# Side-chain swaps in an antibody Fv against a bacterial YCII-related domain-containing protein

Target sequence: MEYYILKYKPISTYLEERGKYRNEHLKLAEIAAEDGSLVLGGAMEDPADEALLVFRAESKEAVKSFAENDPYVQNGLIEKWEVRKWNVVIGSCFDG

Starting Fv, with heavy (HC) and light (LC) chains each numbered sequentially: VH: EVTLKESGPALVKPTQTLTLTCTFSGFSLSTDRGKYGWIRQPPGKALEWLANINWNDRKRYNPSLKNRLTISKDTSKNQVVLTMTNMDPVDTATYYCARSEFQAPNVWGQGTMVTVSS VL: DIQMTQSPSSLSASVGDRVTITCLASEDVYNFLAWYQQKPGKAPKLLIYAAHTLKSGVPSRFSGSGSGTDYTLTISSLQPEDFATYYCQQGGLYSSTFGGGTKVEIK

Backbone model:
């Protein structure tokens, strides 16, 4: 099991447009969190121009599948997204 | 390498309570943040999900069997335990334990056959 | 409670054939949909999860497609070792539901 970061770059009107899709987006994230696959997720503040989602998964491809099924991505609220493997070495939630 | 092994009785009489144990090797349930569950398969029939327990001790049960099932974790023994009450011949099946990722059971035990007969 | 309708229940095919198996969920499962292969006397083997993600070590002739309620497993060129029973499974509703299975037999 490895750690991955999914990074979103929202469009400039993201906060105005997300309301239609927010409940479904949060539901998708909640399902992924329920078995420990999604560890943490959130957007930056001032401005909300980036979001990070931390996954623990066997493969990068499963994290990409999450992004591809995200209504934010499907409806054009995300300008670009990428998944990178994250070499986690330290943290209060990390057992080493 | 992560492995799971089911253990329990091969033969149970009608009305008795079945207790099955899944023992995990290759990781610790005390530090793992997974979801663990039980699935059964009657001979020649489809797979049927029974119950799940996650790392945060949240439990979910198949609605048609809910009143007969109890799932628990014993992290000191690295085990997940299923109890099923009031066994009937129709409950004859191979019982599997599994660990899920992205809500899919992906590491399975070899299964244990449980026969319910007089 | 969610229903998973898998079709066909059985099929006969030849080595080299393209095989398609479908799975219809009674409601959206949010791509938390998996495909399993099972041979007699063995535990199910995960082929595809998260709707389209190929499990490591599974041959690339297997692929998953679909979204929402409609999902498909495709075997692009059937091999002798692919004769087995296949199951879909959903986990997108805090439960787990398997389809009825599809037995793939040699013609």
């Amino acid at each position: 099991m490895e750690y991955y970061i999914l990074k979103y770059k929202p469009i400039s009107t993201y906060l105005e447009e997300r309301g239609k899709y927010r409940n479904e987006h949060l539901k998708l994230a909640e399902i992924a969190a329920e078995d420990g696959s999604l560890v943490l997720g959130g957007a930056m503040e001032d401005p909300a121009d980036e979001a990070l989602l931390v996954f623990r998964a066997e493969s990068k491809e499963a994290v990409k599948s999450f992004a591809e099924n995200d209504p934010y991505v499907q409806n054009g609220l995300i300008e670009k997204w990428e998944v990178r493997k994250w070499n986690v070495v330290i943290g209060s939630c990390f057992d080493g | 390498e992560v492995t799971l092994k089911e253990s329990g009785p091969a033969l149970v009489k009608p009305t008795q309570t079945l207790t099955l144990t899944c023992t995990f090797s290759g990781f610790s349930l005390s530090t793992d943040r997974g979801k663990y569950g039980w699935i059964r398969q009657p001979p020649g029939k489809a797979l049927e999900w029974l119950a799940n327990i996650n790392w945060n001790d949240r439990k979910r049960y198949n609605p048609s069997l809910k009143n007969r099932l109890t799932i628990s974790k014993d992290t000191s023994k690295n085990q997940v335990v299923l109890t099923m009450t009031n066994m009937d011949p129709v409950d004859t099946a191979t019982y599997y334990c599994a660990r899920s990722e992205f809500q899919a059971p992906n590491v399975w035990g070899q299964g244990t056959m449980v026969t319910v007969s007089s | 409670d969610i229903q998973m309708t898998q079709s066909p229940s059985s099929l006969s095919a030849s080595v080299g054939d393209r095989v398609t198996i479908t799975c219809l969920a009674s409601e959206d499962v949010y791509n938390f949909l998996a495909w399993y292969q099972q041979k007699p006397g063995k535990a199910p083997k995960l082929l595809i999860y998260a709707a389209h993600t190929l499990k490591s070590g599974v041959p690339s002739r297997f692929s998953g497609s679909g979204s929402g309620t409609d999902y498909t497993l495709t075997i692009s060129s059937l091999q002798p070792e692919d004769f087995a029973t296949y199951y879909c499974q959903q986990g997108g509703l805090y439960s787990s539901t398997f389809g009825g299975g599809t037995k793939v037999e040699i013609k």

All structures and effects on binding described here are computed, not measured.

## HC Glu101 to His

Predicted affinity rises when HC Glu101, in CDR-H3, becomes His. The glutamate lies against target Met1, Ala57 and Glu58, putting two negative charges close together. Histidine keeps the Met1 contact, reaches target Ser37 and hydrogen-bonds to the backbone of Arg56. Relief of the repulsion probably contributes, and this candidate becomes the parent for further swaps.

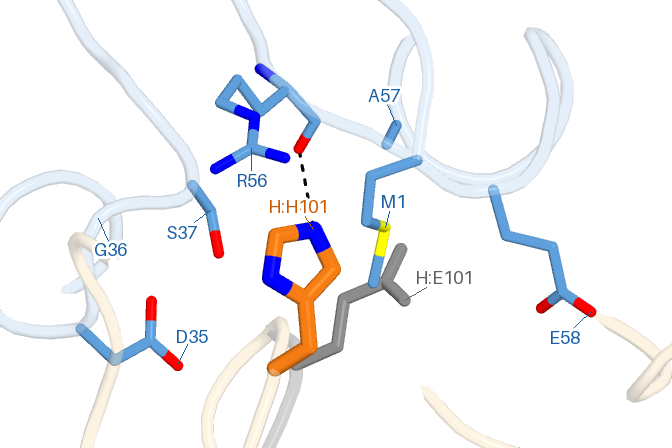
HC Glu101 (gray) to His (orange), with target residues including Met1, Ser37, Arg56 and Glu58 in blue. Here and below, any dashes link polar atoms that lie close in one sampled model; only those that persist from model to model count as bonds in the text.

## HC Arg58 to Tyr and LC Tyr30 to Arg

Swapping HC Arg58 to Tyr together with LC Tyr30 to Arg is predicted to be advantageous. In CDR-L1, the tyrosine's hydrogen bond to target Glu24 gives way to a salt bridge, and the arginine lies along Lys27 and Leu28 of the same helix. In CDR-H2, HC position 58 loses only glancing contacts. The salt bridge is the likelier explanation, though this pair alone cannot establish it. Both swaps carry forward.

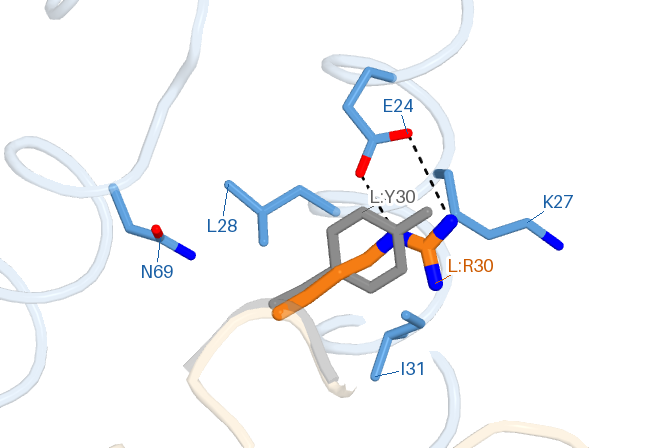
LC Tyr30 to Arg beside target Glu24, Lys27, Leu28, Ile31 and Asn69.

## HC His101 to Gly

With HC His101 changed to Gly, predicted affinity falls sharply, and the complex cannot be modelled reliably. Glycine has nothing to replace the ring's contacts with target Met1, Ser37 and Arg56, and it may also loosen CDR-H3. Removing the original negative charge is apparently not enough, so the histidine stays.

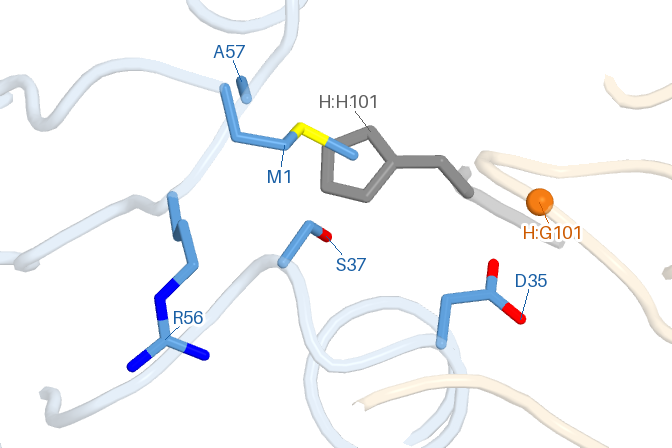
HC His101 to Gly near target Met1, Ser37 and Arg56.

## HC Asn54 to Lys

HC Asn54 to Lys, in CDR-H2, is predicted to be harmful. Asparagine hydrogen-bonds to the backbone of target Glu34, whereas lysine rests against that residue without forming a salt bridge. A short, well-placed amide seems to suit this spot better than a long cation, and the parent keeps it.

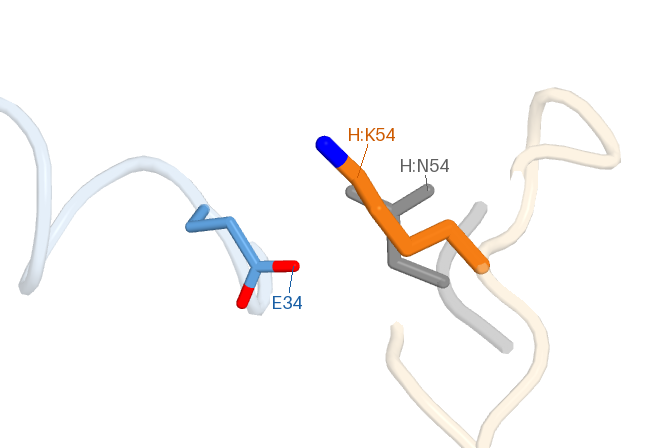
HC Asn54 to Lys next to target Glu34.

## LC Lys55 to Tyr

Replacing LC Lys55 with Tyr is predicted to destabilize the complex severely. This CDR-L2 lysine forms a salt bridge with target Glu58, and tyrosine touches the glutamate without balancing its charge. The hydrogen bond from HC His101 to target Ser37 also disappears. The lost ion pair is the most direct explanation, and the lysine is retained.

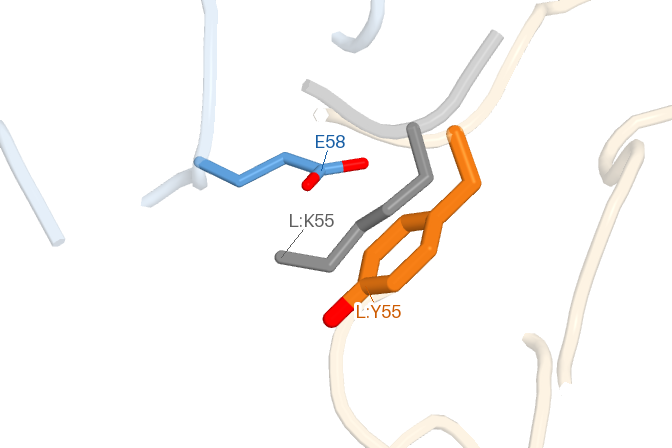
LC Lys55 to Tyr next to target Glu58.

## LC Arg30 to Trp and LC Thr53 to Asn

The candidate combining LC Arg30 to Trp with LC Thr53 to Asn shows a steep fall in predicted affinity and is dropped. It has no trustworthy binding geometry, so only the parent's contacts offer clues. Tryptophan cannot keep the salt bridge to target Glu24, and asparagine may fit less well against target Glu61 and Ala62. Either could be responsible.

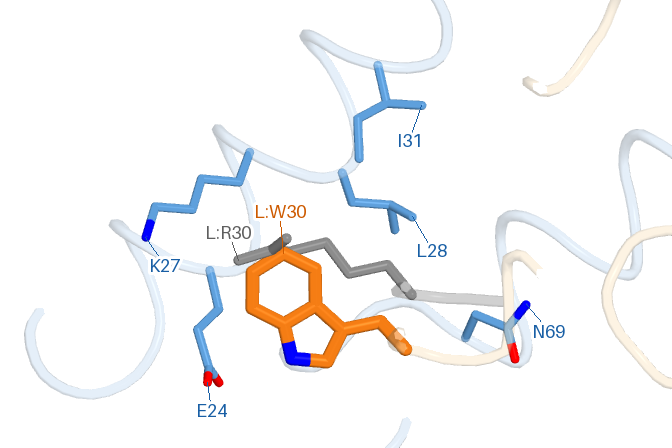
LC Arg30 to Trp with target Glu24, Lys27, Leu28, Ile31 and Asn69.

## HC Phe102 to Ile, LC Tyr49 to Arg and LC Gly91 to Asp

Together, HC Phe102 to Ile, LC Tyr49 to Arg and LC Gly91 to Asp are predicted to be very damaging. In the parent, the phenylalanine nestles among target Ser37, Phe55, Ala57 and Ala62, the framework tyrosine also covers Ala62, and the glycine grazes Ile31. Losing two rings and adding charges near nonpolar surface could each be costly, but the new arrangement is too uncertain to tell. None is kept.

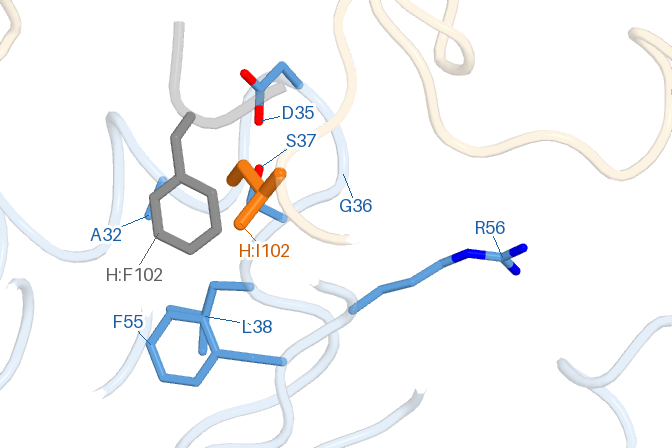
HC Phe102 to Ile, overlaid on the parent's pose, near target Asp35, Ser37 and Phe55.

## HC Gly34 to Arg, HC His101 to Asp and HC Gln103 to Met

Predicted affinity falls a long way with HC Gly34 to Arg, HC His101 to Asp and HC Gln103 to Met, and no dependable structure emerges. Aspartate restores an acid where the starting design had one near target Glu58. Methionine cannot reproduce the glutamine's hydrogen bonds to target Glu34 and the Ile31 backbone, and arginine adds bulk near target Asp35. Their effects cannot be separated, and the parent stands.

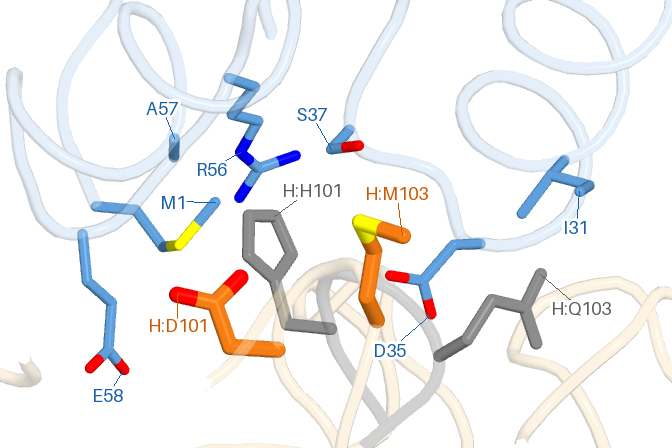
HC His101 to Asp and HC Gln103 to Met among target Met1, Ile31, Asp35 and Glu58.

## HC Arg33 to Tyr and HC Ser100 to Val

HC Arg33 to Tyr with HC Ser100 to Val is predicted to be harmless, but brings no gain. Before and after, both positions only skim the target loop around Asp35, with HC position 33 also brushing target Cys93. Such marginal contact probably explains the indifference, and neither swap is adopted.

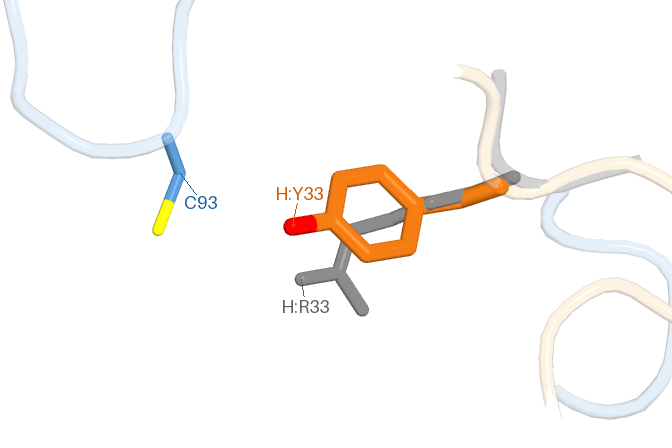
HC Arg33 to Tyr near target Cys93.

## LC Arg30 to Tyr

When LC Arg30 alone returns to Tyr, predicted affinity falls. Tyrosine lies against target Lys27 and Ile31 and keeps the main-chain hydrogen bond to Asn69, but the Glu24 salt bridge and Leu28 contact are gone. This isolates the arginine as a contributor to the earlier paired gain, and it remains in the parent.

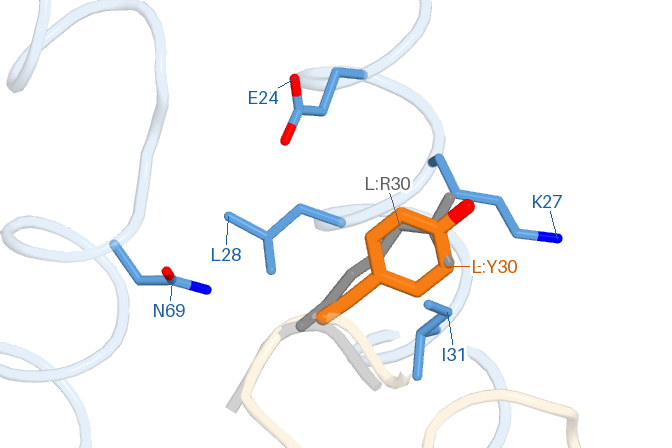
LC Arg30 to Tyr beside target Glu24, Lys27, Leu28, Ile31 and Asn69.

## HC Tyr58 to Arg, HC Asn106 to Ser and LC Thr53 to Val

Combining HC Tyr58 to Arg, HC Asn106 to Ser and LC Thr53 to Val is predicted to stabilize the complex. The restored arginine now forms a salt bridge with target Glu34, while the serine makes no lasting contact. Valine meets target Glu61 and Ala62 as threonine does, with a methyl in place of the hydroxyl. HC His101 also shifts from target Ser37 and Arg56 to hydrogen-bond with the Glu58 backbone. No single swap can be credited, and all three enter the parent.

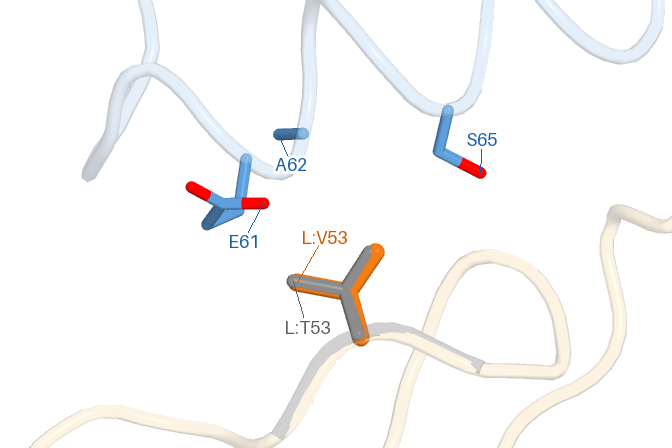
LC Thr53 to Val against target Glu61, Ala62 and Ser65.

## HC Arg33 to Gln, HC Gly34 to Arg and LC Tyr49 to Phe

Predicted affinity holds about level with HC Arg33 to Gln, HC Gly34 to Arg and LC Tyr49 to Phe. CDR-H1 gains main-chain hydrogen bonds to target Arg56 and contact with Met1, but its new arginine brings positive charge close to Arg56. The phenylalanine still covers target Ala62 while losing the tyrosine's hydrogen bond to Glu58. Gains and losses may cancel, and the parent is unchanged.

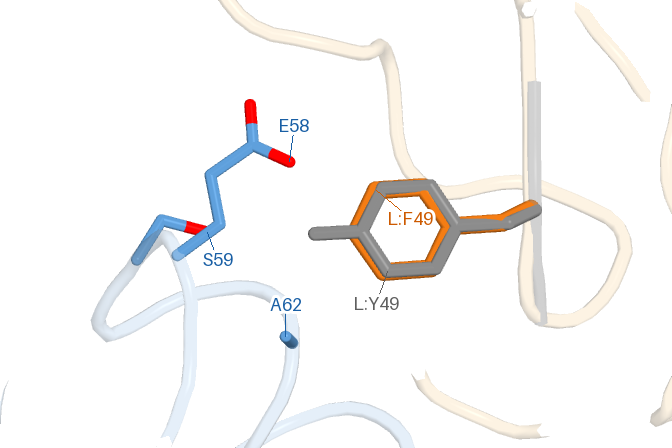
LC Tyr49 to Phe with target Glu58, Ser59 and Ala62.

## HC Thr31 to Asn, LC Val53 to Lys and LC Leu93 to His

The set of HC Thr31 to Asn, LC Val53 to Lys and LC Leu93 to His is predicted to be very harmful and is discarded. Each position loses close packing on the target: the first on Asp95, the second on Glu61 and Ala62, and the third on Glu30, Ile31 and Glu34. HC Lys35 and HC Gln103 also lose their polar bonds to target Glu34. The disruption is too widespread to pin on one swap.

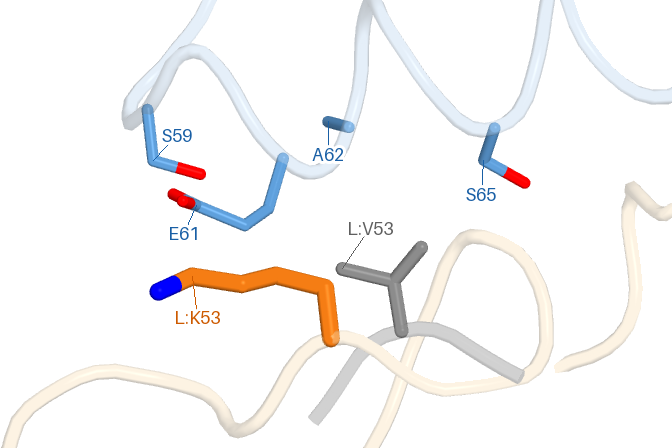
LC Val53 to Lys near target Ser59, Glu61, Ala62 and Ser65.

## HC Phe102 to His and HC Gln103 to Trp

Changing HC Phe102 to His and HC Gln103 to Trp is predicted to destabilize the complex. Their main-chain hydrogen bonds to target Asp35 and Ser37 survive, but histidine no longer reaches Phe55. Tryptophan contacts target Ala32 and Phe66 while giving up the glutamine's side-chain hydrogen bonds. The new packing apparently fails to compensate, so neither swap is kept.

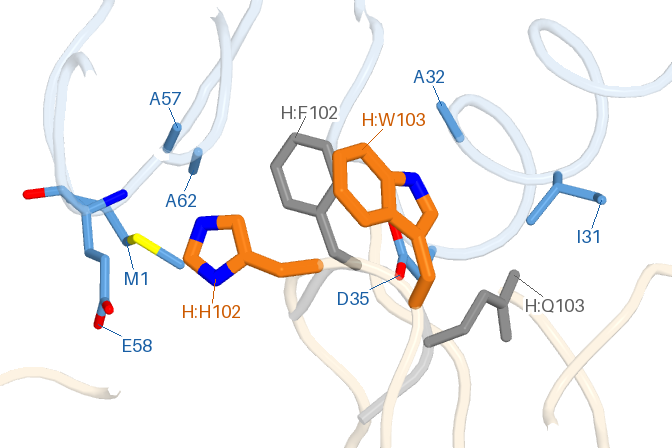
HC Phe102 to His and HC Gln103 to Trp among target Ile31, Ala32, Asp35, Glu58 and Ala62.

## HC Arg58 to Thr

HC Arg58 to Thr is predicted to be tolerated, with little change either way. Threonine makes no persistent contact, so the salt bridge to target Glu34 looks dispensable, perhaps because HC Lys35 already pairs with that acid. The earlier three-swap gain may therefore owe more to LC Val53, HC Ser106 or the removal of HC Tyr58. The parent keeps its arginine.

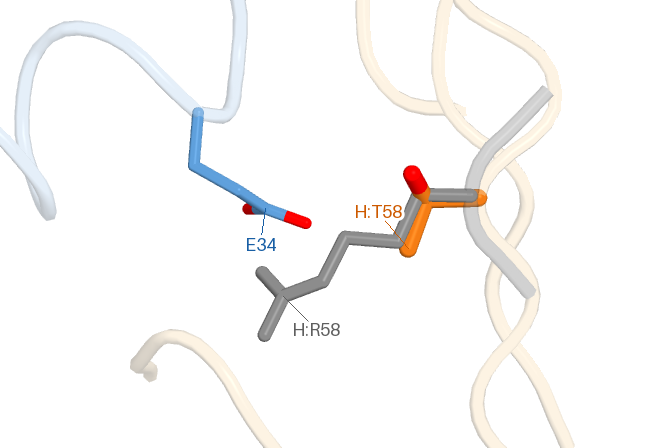
HC Arg58 to Thr near target Glu34.

## HC His101 to Phe and HC Gln103 to Lys

With HC His101 to Phe and HC Gln103 to Lys, predicted affinity falls heavily. Phenylalanine retains only target Met1 and cannot hydrogen-bond to the Glu58 backbone. Lysine gains a salt bridge to target Glu34 but loses the hydrogen bond to the Ile31 backbone, and LC Arg30 packs less closely on its helix. Bonds to the target's main chain may matter more than an extra ion pair. The candidate is set aside.

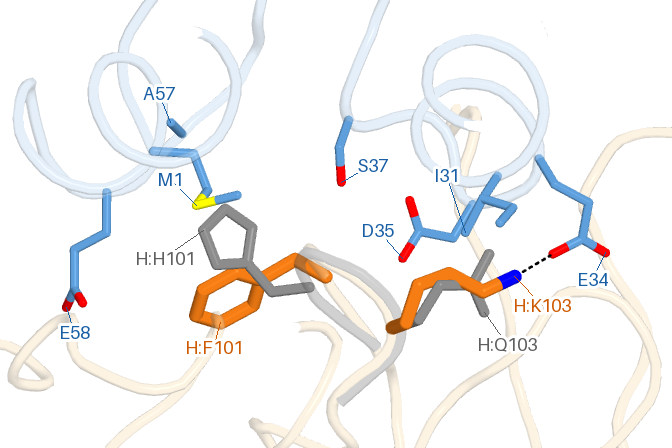
HC His101 to Phe and HC Gln103 to Lys with target Met1, Ile31, Glu34 and Glu58.

## What this target wants from a binder

The best-ranked design carries HC Glu101 to His, HC Asn106 to Ser, LC Tyr30 to Arg and LC Thr53 to Val. Its interface is confidently modelled, and its predicted affinity is far above that of the starting Fv.

Its sequence: VH: EVTLKESGPALVKPTQTLTLTCTFSGFSLSTDRGKYGWIRQPPGKALEWLANINWNDRKRYNPSLKNRLTISKDTSKNQVVLTMTNMDPVDTATYYCARSHFQAPSVWGQGTMVTVSS VL: DIQMTQSPSSLSASVGDRVTITCLASEDVRNFLAWYQQKPGKAPKLLIYAAHVLKSGVPSRFSGSGSGTDYTLTISSLQPEDFATYYCQQGGLYSSTFGGGTKVEIK

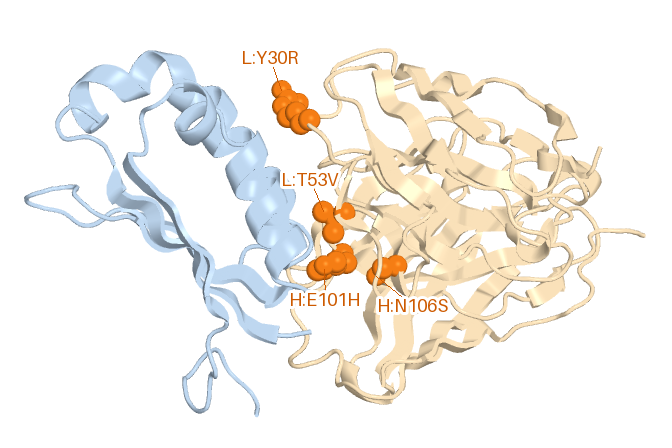
The whole final complex, with the target pale blue, the binder pale orange and side chains that differ from the start as orange spheres.

The predictions favor a CDR-H3 core with a hydrogen-bonding ring at HC His101, a nonpolar ring at HC Phe102 against target Phe55 and Ala62, and an amide at HC Gln103 linking target Ile31 and Glu34. The last two preferences rest only on combined swaps. Around this core, they favor LC Arg30 and LC Lys55 as positive partners for target Glu24 and Glu58, and the short amide of HC Asn54 at the Glu34 backbone. HC Lys35 pairs with that glutamate, while LC Val53 and LC Leu93 supply aliphatic packing on the target helices. HC positions 33, 58 and 100 appear more permissive.

The predictions disfavor an acid or glycine at HC position 101 and aromatic replacements for LC Arg30 or LC Lys55. Although the site is acidic, they also argue against adding positive charge where it displaces close packing or a hydrogen bond to the target's backbone.